Interviewer: A loop tryptophan sits at the heart of this site on an HNH endonuclease. The target sequence is: MTNAKMKETPEQIINKCVNSIVKEIARWKYIQEHGCNDPFWPDGCNMNLTRNHIISYKHDIREMCEENNMPLPEGYYLPTPPEVDNNYMASLKQKERVERMCRYGAKFTKKKTEYDLEQMSLF

The starting minibinder is: SEEDEEFEEMLENGEGSPLIAEFYERALELGLDEEEAKEYARRAKDEYKYFPSDEDFKNFFDKIISFLQ

The two are predicted to dock like this:
């Protein structure tokens, strides 16, 4: 009993994962509405990374509960945000950054037509 | 920082994780400058712990880097 204070219990680990899930869902929604001004890739990429964090935390919860014969916590059932188009952009600023990356990084990638670039940006 | 410089030197020398070095080299091949390629590699490194396997990690980042092609 006293040793439980020196290291985390299964319940403490599970609660940390649930708290992280709540925070990541909020981050996903924030990026969807406002963007994150990432200079590297579109907002959709960061939303999908955030989604992957949630999936990872849910996996950890499942393993911990199974190993310790514990019921899944209520927070486990919070909906995982959907996968989105990696091209999703909350603002034109993000689109301009991605286009600059393509211009500098794709020496032998043929420039897409304006229509093709618009279609990729919508995805 | 000293940790960032050490990481960047490892990338330049082809040392460290093969997966991360691969992502750095692919970013350079796509035309990112060295600073951008190092940042891509650093971001991938920071995400590694959220994947259950190297295969899942590669599949995810191969998908993301496609925007640079």
């Amino acid at each position: 009993m006293t040793n439980a204070k020196m290291k985390e219990t299964p319940e403490q680990i599970i609660n940390k994962c649930v708290n992280s899930i709540v925070k990541e869902i909020a981050r996903w929604k924030y990026i969807q509405e406002h963007g994150c001004n990432d200079p590297f890739w579109p907002d959709g990429c960061n939303m999908n990374l955030t989604r992957n964090h949630i999936i990872s935390y849910k996996h950890d919860i499942r393993e911990m509960c199974e190993e310790n014969n514990m019921p899944l916590p209520e927070g486990y059932y919070l909906p995982t945000p959907p996968e989105v188009d990696n091209n999703y952009m909350a603002s034109l600023k993000q689109k301009e950054r991605v286009e600059r990356m393509c211009r500098y990084g794709a020496k032998f990638t043929k420039k897409k037509t304006e229509y093709d670039l618009e279609q990729m940006s919508l995805f | 920082s000293e940790e960032d410089e050490e990481f960047e030197e490892m990338l330049e020398n082809g040392e460290g994780s093969p997966l991360i070095a691969e992502f750095y080299e692919r970013a350079l091949e796509l035309g990112l400058d060295e600073e951008e390629a190092k940042e891509y590699a650093r971001r991938a490194k920071d995400e590694y712990k959220y994947f259950p396997s190297d295969e899942d990690f590669k599949n995810f980042f191969d998908k993301i880097i496609s925007f640079l092609q």

How do they meet?

Designer: Structures and binding effects alike are computed here, not measured. From binder helix 3, Tyr40 and Arg43 rest against that tryptophan, target Trp41, and its neighbour Phe40, while Glu47 and Tyr50 reach the target helix carrying Leu49 and His53. Binder helix 4 adds the hydrophobic Phe60, Phe61, Ile64 and Phe67. Each design is compared with the reference, the best binder so far.

Interviewer: Rate Gly31Leu+Phe51Trp: helps, hurts, or neutral?

Designer: It hurts predicted binding badly. Both are binder loop positions. Leu31 only grazes target Phe108, while position 51 trades target Asn52 for Leu49 and the binder shifts. Added bulk or lost glycine flexibility could be responsible.

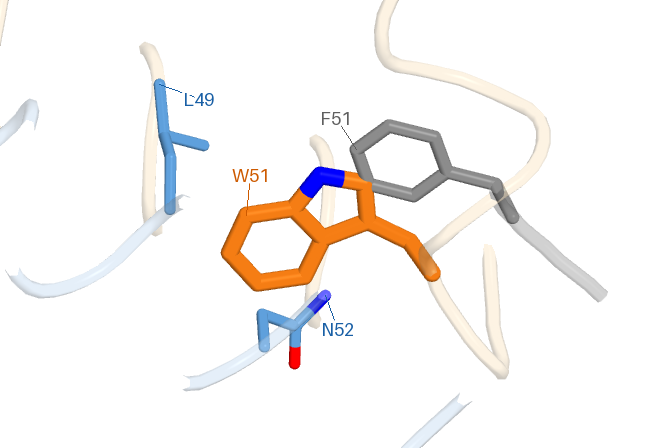
Phe51Trp, with the old side chain gray, the new one orange, and target Leu49 and Asn52 blue. The close-ups each come from a single predicted structure, whose polar contacts are dashed; the description keeps to bonds found in a majority of the models.

Interviewer: Does Glu36Ser+Phe51Met help or hurt?

Designer: Neither, by prediction, so the reference stays. Ser36 in helix 3 hydrogen-bonds to the backbone of target Lys107, but Met51 makes only glancing contact, and binder Tyr50 loses its backbone hydrogen bond to target Asn52. Gains and losses may cancel.

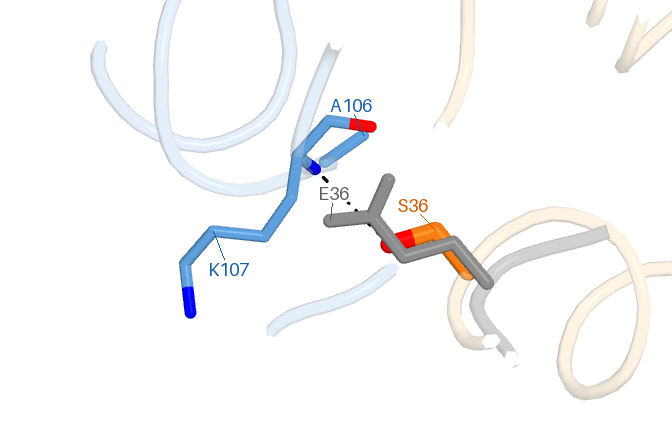
Glu36Ser near target Ala106 and Lys107, with the old binder laid onto the new pose.

Interviewer: Would I regret ordering Glu8Trp+Glu36Pro?

Designer: No, predicted binding improves, and this becomes the reference. Where Glu36 brushed target Phe40, Pro36 lies against target Phe108, and binder Leu68 now reaches target Cys102. Proline often suits the start of a helix, which may help here. Position 8 in helix 1 has no lasting contact either way, though an indirect contribution is possible.

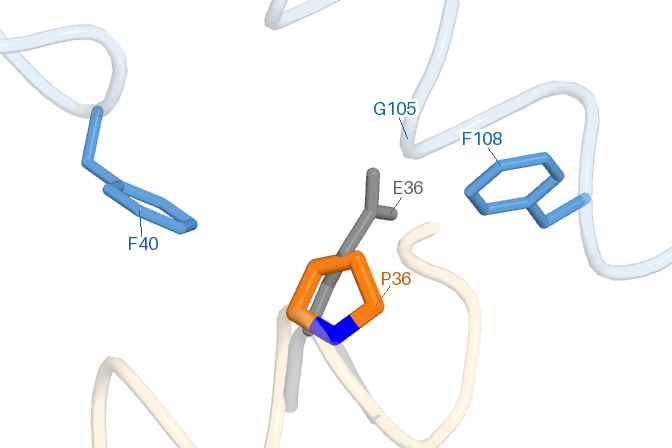
Glu36Pro near target Phe40, Gly105 and Phe108, with the old binder laid onto the new pose.

Interviewer: How would you rate Glu39Tyr+Arg43Tyr?

Designer: It hurts severely in the prediction, leaving no reliable placement for the binder. In the reference, both helix 3 residues touch target Phe40, and Arg43 forms a salt bridge with target Asp38. Tyrosine cannot supply that charge, a plausible cause.

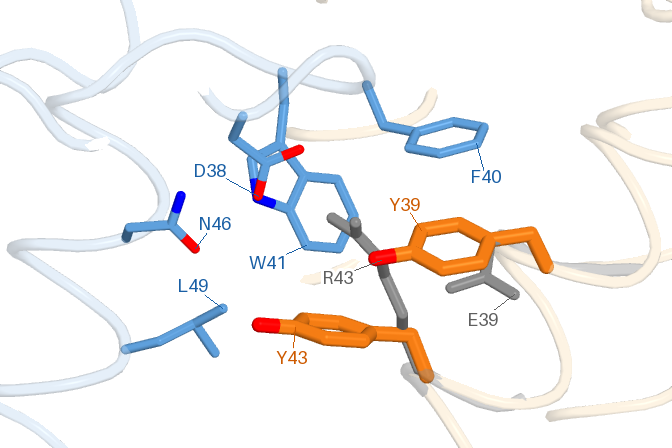
Glu39Tyr+Arg43Tyr laid onto the reference pose, near target Asp38, Phe40 and Trp41.

Interviewer: Does Glu47Arg+Phe61Val help or hurt?

Designer: It hurts modelled binding greatly, and the pose becomes uncertain. Glu47 had leaned on target Leu49 and hydrogen-bonded to His53, while Phe61 touched target Trp41. Either the charge reversal or the lost ring could explain it.

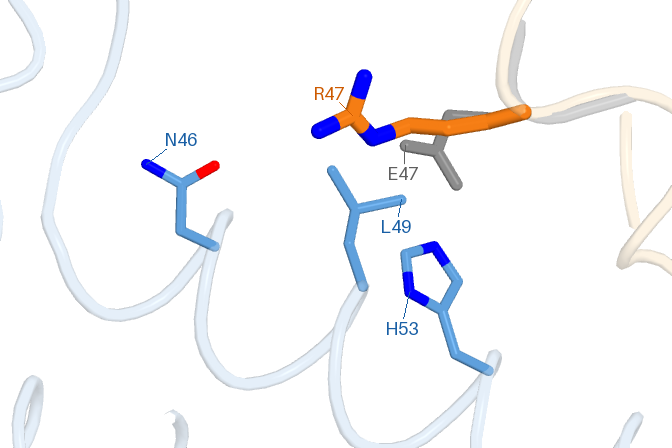
Glu47Arg laid onto the reference pose, near target Asn46, Leu49 and His53.

Interviewer: Is Glu34Tyr+Phe61Val something I'd regret ordering?

Designer: Not really; expected binding is about unchanged, and the reference stays. Position 34 in helix 3 has no stable contact before or after, and Val61 lets go of target Trp41 as binder Phe60 picks it up. Since Phe61Val is tolerated here, Glu47Arg probably caused the previous loss.

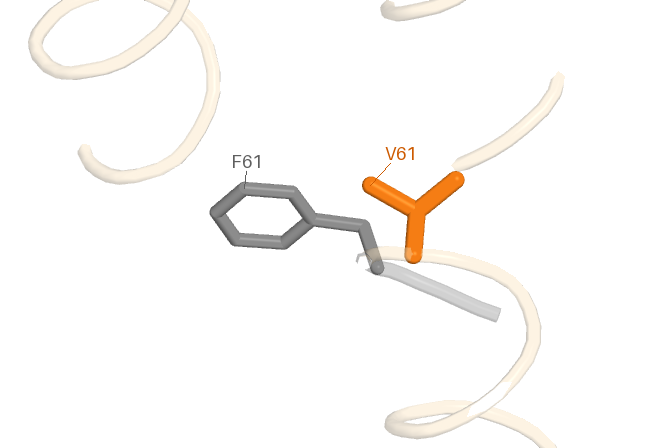
Phe61Val, with the old binder laid onto the new pose and no target residue close enough to draw.

Interviewer: Rate Asp33Ser+Lys63Phe for me.

Designer: It helps predicted binding and becomes the reference. Lys63 in helix 4 hardly reached target Asn86, whereas Phe63 settles against Cys45, Asn86 and Asn87. Binder Phe60 also gains target Trp41 and Asn86. In the loop, Ser33 only skims target Thr109, where Asp33 sat firmly. The new ring looks the likelier contributor, but neither mutation appears alone.

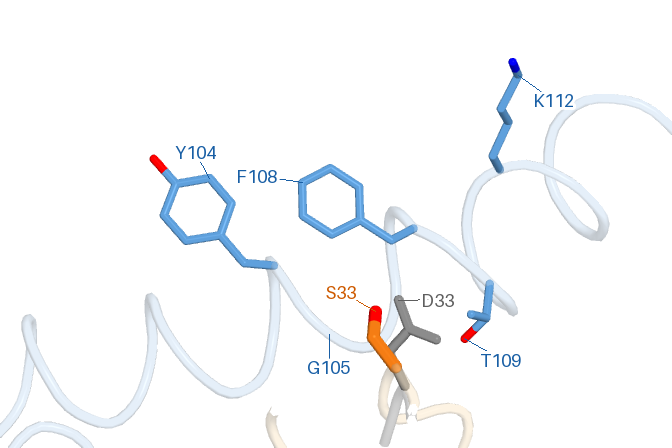
Asp33Ser near target Tyr104, Phe108 and Thr109.

Interviewer: Does Glu39Lys+Phe63Val help or hurt?

Designer: It hurts computed binding a great deal. Lys39 keeps the contact with target Phe40, but Val63 leaves target Cys45, Asn86 and Asn87 for Cys102. Valine may be too short to cover that patch, though the reversed charge at 39 could also matter.

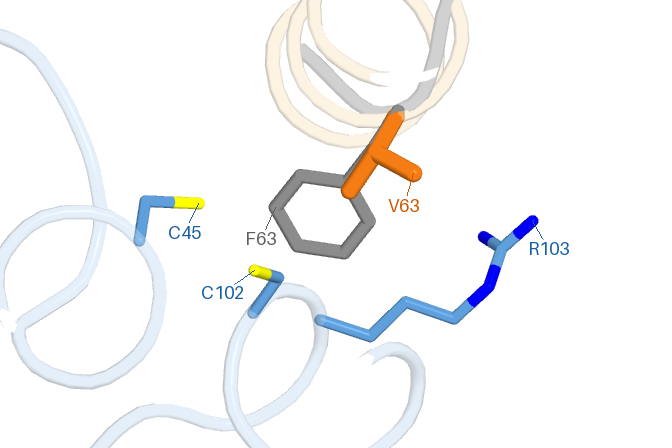
Phe63Val near target Cys45, Cys102 and Arg103, with the old binder laid onto the new pose.

Interviewer: Would I regret ordering Leu30Gln+Tyr50Trp?

Designer: Probably; predicted binding gets far worse. Position 30 in helix 2 stays off the interface. Trp50 hydrogen-bonds to target His53 and swaps Asn52 for Tyr57, but binder Tyr40 loses its hydrogen bond to the target Phe40 backbone, and binder Phe60 leaves target Trp41 and Asn86. The larger ring may nudge the binder out of place.

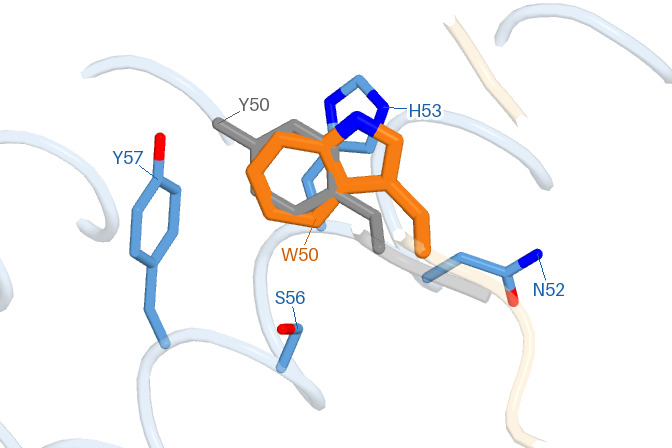
Tyr50Trp near target Asn52, His53, Ser56 and Tyr57.

Interviewer: Rate Leu32Tyr+Arg43Phe: helps, hurts, or neutral?

Designer: It hurts sharply as modelled, with no dependable pose. Loop residue Leu32 had no regular partner, whereas Arg43 paired with target Asp38. Again an uncharged ring replaces the arginine, suggesting that the salt bridge matters.

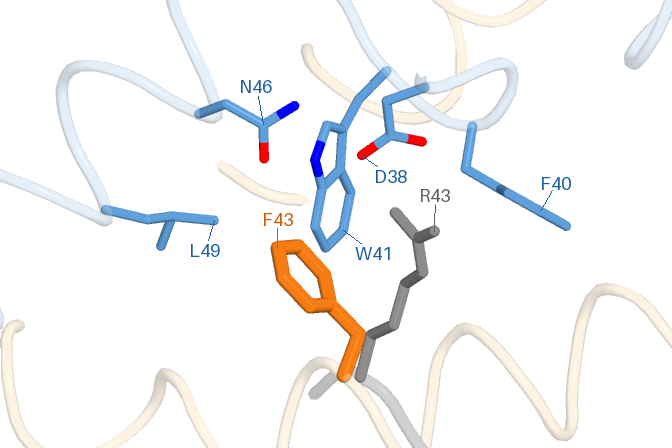
Arg43Phe laid onto the reference pose, near target Asp38, Phe40 and Trp41.

Interviewer: Does Leu32Met+Pro36Phe help or hurt?

Designer: It hurts predicted binding badly. Met32 finds no steady partner. Phe36 presses on target Phe40 and Met101, where proline only brushed Phe40, yet binder Phe60 loses target Trp41 and Asn86. Bulk at 36 may buy local contact at the expense of the central fit.

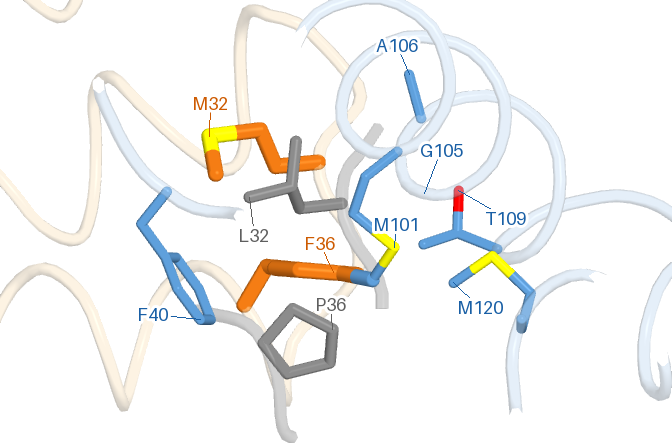
Leu32Met+Pro36Phe near target Phe40, Met101, Ala106 and Thr109.

Interviewer: Is Gly31Asp+Tyr40Phe an order I'd regret?

Designer: Probably; expected binding gets worse. The binder's new phenylalanine still meets target Phe40 and Trp41, but without the hydroxyl, the hydrogen bond to the target backbone goes. Asp31 also loses glycine's faint touch on target Ala106, so the cost may be shared.

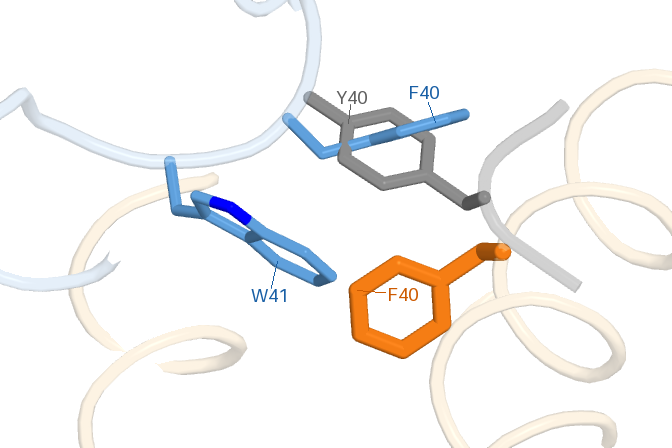
Binder Tyr40Phe beside target Phe40 and Trp41.

Interviewer: How do you rate Phe60Tyr+Ile64Arg?

Designer: It hurts heavily in the prediction. Phe60 touched target Trp41, Cys45, Leu49 and Asn86; Tyr60 keeps only Leu49. Arg64 retains target Trp41 and adds Cys45, but binder Tyr40 loses its hydrogen bond. This largely hydrophobic patch may accommodate a hydroxyl or a charge poorly.

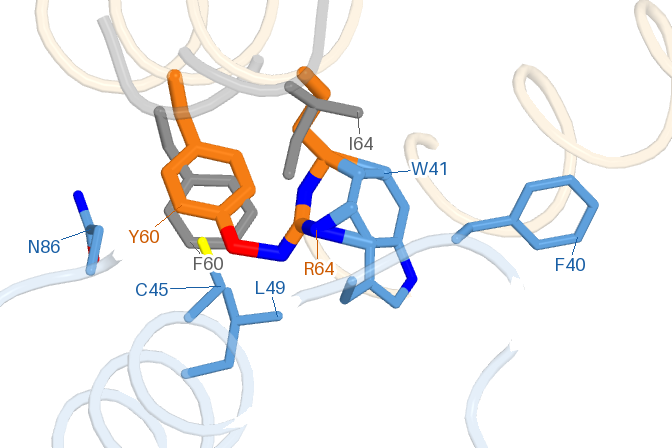
Phe60Tyr+Ile64Arg near target Trp41, Cys45, Leu49 and Asn86.

Interviewer: Does Tyr40Lys+Phe67Leu help or hurt?

Designer: It hurts computed binding greatly. Lys40 preserves the hydrogen bond to the target backbone but loses target Trp41, and Leu67 keeps target Pro42 while exchanging Met89 for Cys102. The missing ring may matter at either position.

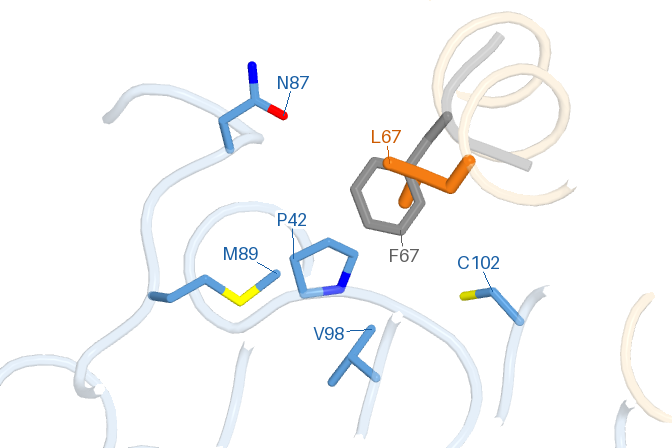
Phe67Leu near target Pro42, Met89 and Cys102.

Interviewer: Would I regret ordering Leu32Val+Ile64Thr?

Designer: Probably; predicted binding weakens. Val32 makes no lasting contact and Thr64 still touches target Trp41, yet the binder adopts a different pose. These contacts don't explain the loss, though a smaller, polar residue may suit the tryptophan less well.

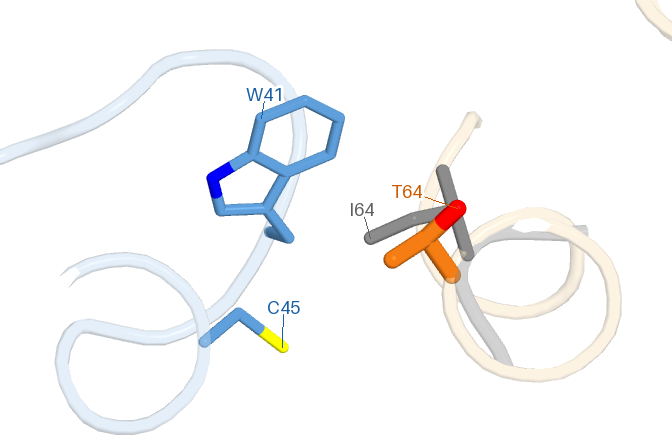
Ile64Thr near target Trp41 and Cys45, with the old binder laid onto the new pose.

Interviewer: Rate Pro36Glu+Phe67Gln.

Designer: It hurts modelled binding. Glu36 grazes target Phe40 much as proline did. Gln67 abandons target Pro42 and Met89 for Phe108, and binder Phe63 slips off target Asn86 and Asn87. A hydrophobic residue at 67 may help seat helix 4, although removing the proline could contribute.

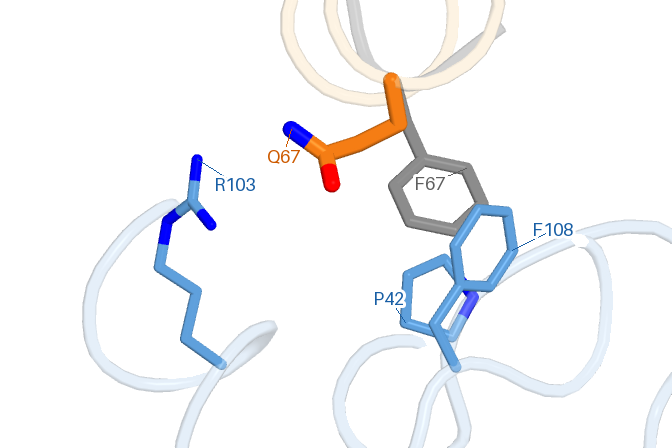
Phe67Gln near target Pro42, Arg103 and Phe108, with the old binder laid onto the new pose.

Interviewer: Does Leu32Lys+Phe67Tyr help or hurt?

Designer: Neither, by prediction, so it isn't carried forward. Tyr67 holds target Pro42 and Met89 and adds Val98, consistent with an aromatic ring fitting there. Lys32 gains a hydrogen bond to the backbone of target Cys102, while binder Phe60 loses target Trp41.

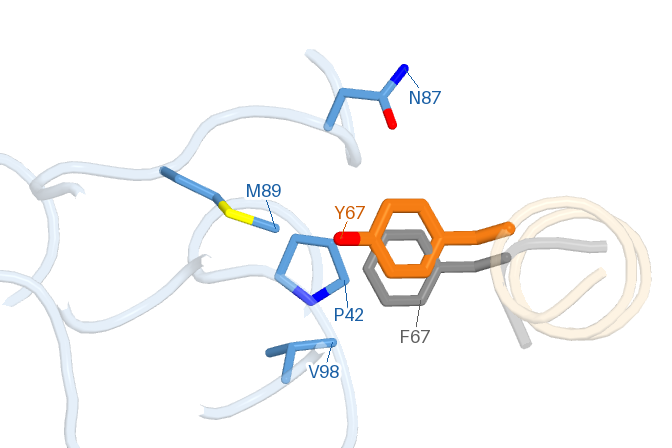
Phe67Tyr near target Pro42, Met89 and Val98.

Interviewer: Is Arg43Asn+Phe67Val something I'd regret ordering?

Designer: Probably; expected binding gets much worse. Asn43 still touches target Trp41 but loses Phe40 and the Asp38 salt bridge. Val67 gives up target Pro42 and Met89 and scarcely reaches Val98. Both side chains seem too short for the old partners.

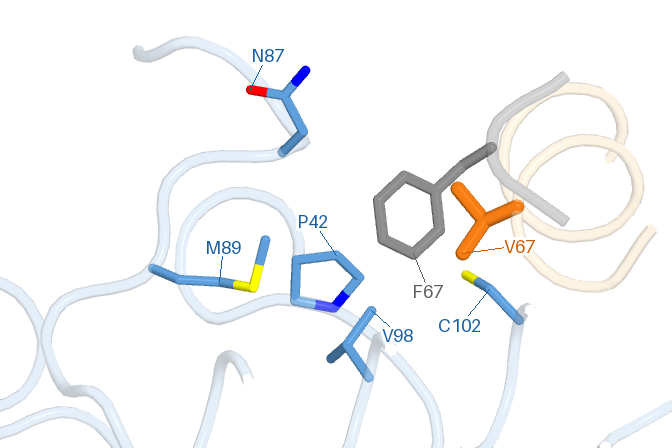
Phe67Val near target Pro42, Met89 and Val98.

Interviewer: Which design comes out best overall?

Designer: The one carrying Glu8Trp+Asp33Ser+Glu36Pro+Lys63Phe. It is predicted to bind far better than the start, with a confidently modelled interface. Its sequence is: SEEDEEFWEMLENGEGSPLIAEFYERALELGLSEEPAKEYARRAKDEYKYFPSDEDFKNFFDFIISFLQ

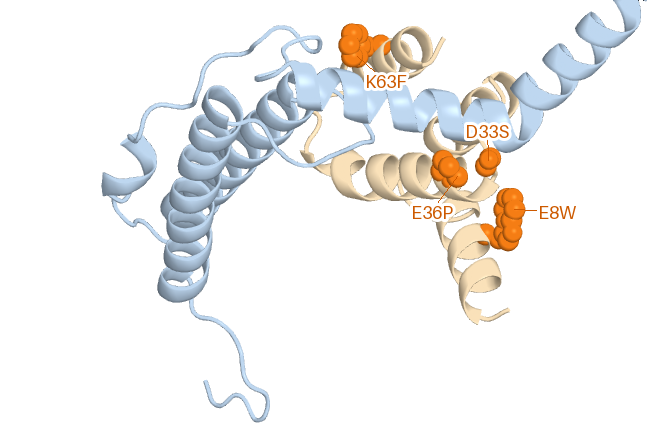
The final complex, with the target pale blue, the binder pale orange and side chains that differ from the start as orange spheres.

Interviewer: So what does this target want from a binder?

Designer: The mutations come in pairs, so individual roles are inferences. On binder helix 3, the predictions favor side chains that combine packing with a polar bond: Tyr40 against target Phe40 and Trp41, Arg43 paired with target Asp38, and Glu47 bonded to target His53. They also favor keeping proline at 36 and tyrosine at 50.

On binder helix 4, they favor a hydrophobic face: Phe60 and Ile64 around target Trp41, Phe63 over target Cys45, Asn86 and Asn87, and phenylalanine or tyrosine at 67 against target Pro42 and Met89. Binder position 61 appears more forgiving.

They argue against replacing binder Arg43, reversing the charge at 47, adding polarity at 60 or 64, or removing the rings at 40, 63 and 67. Extra bulk at 36 or 50 also looks best avoided, since its new contacts come with lost ones around target Trp41.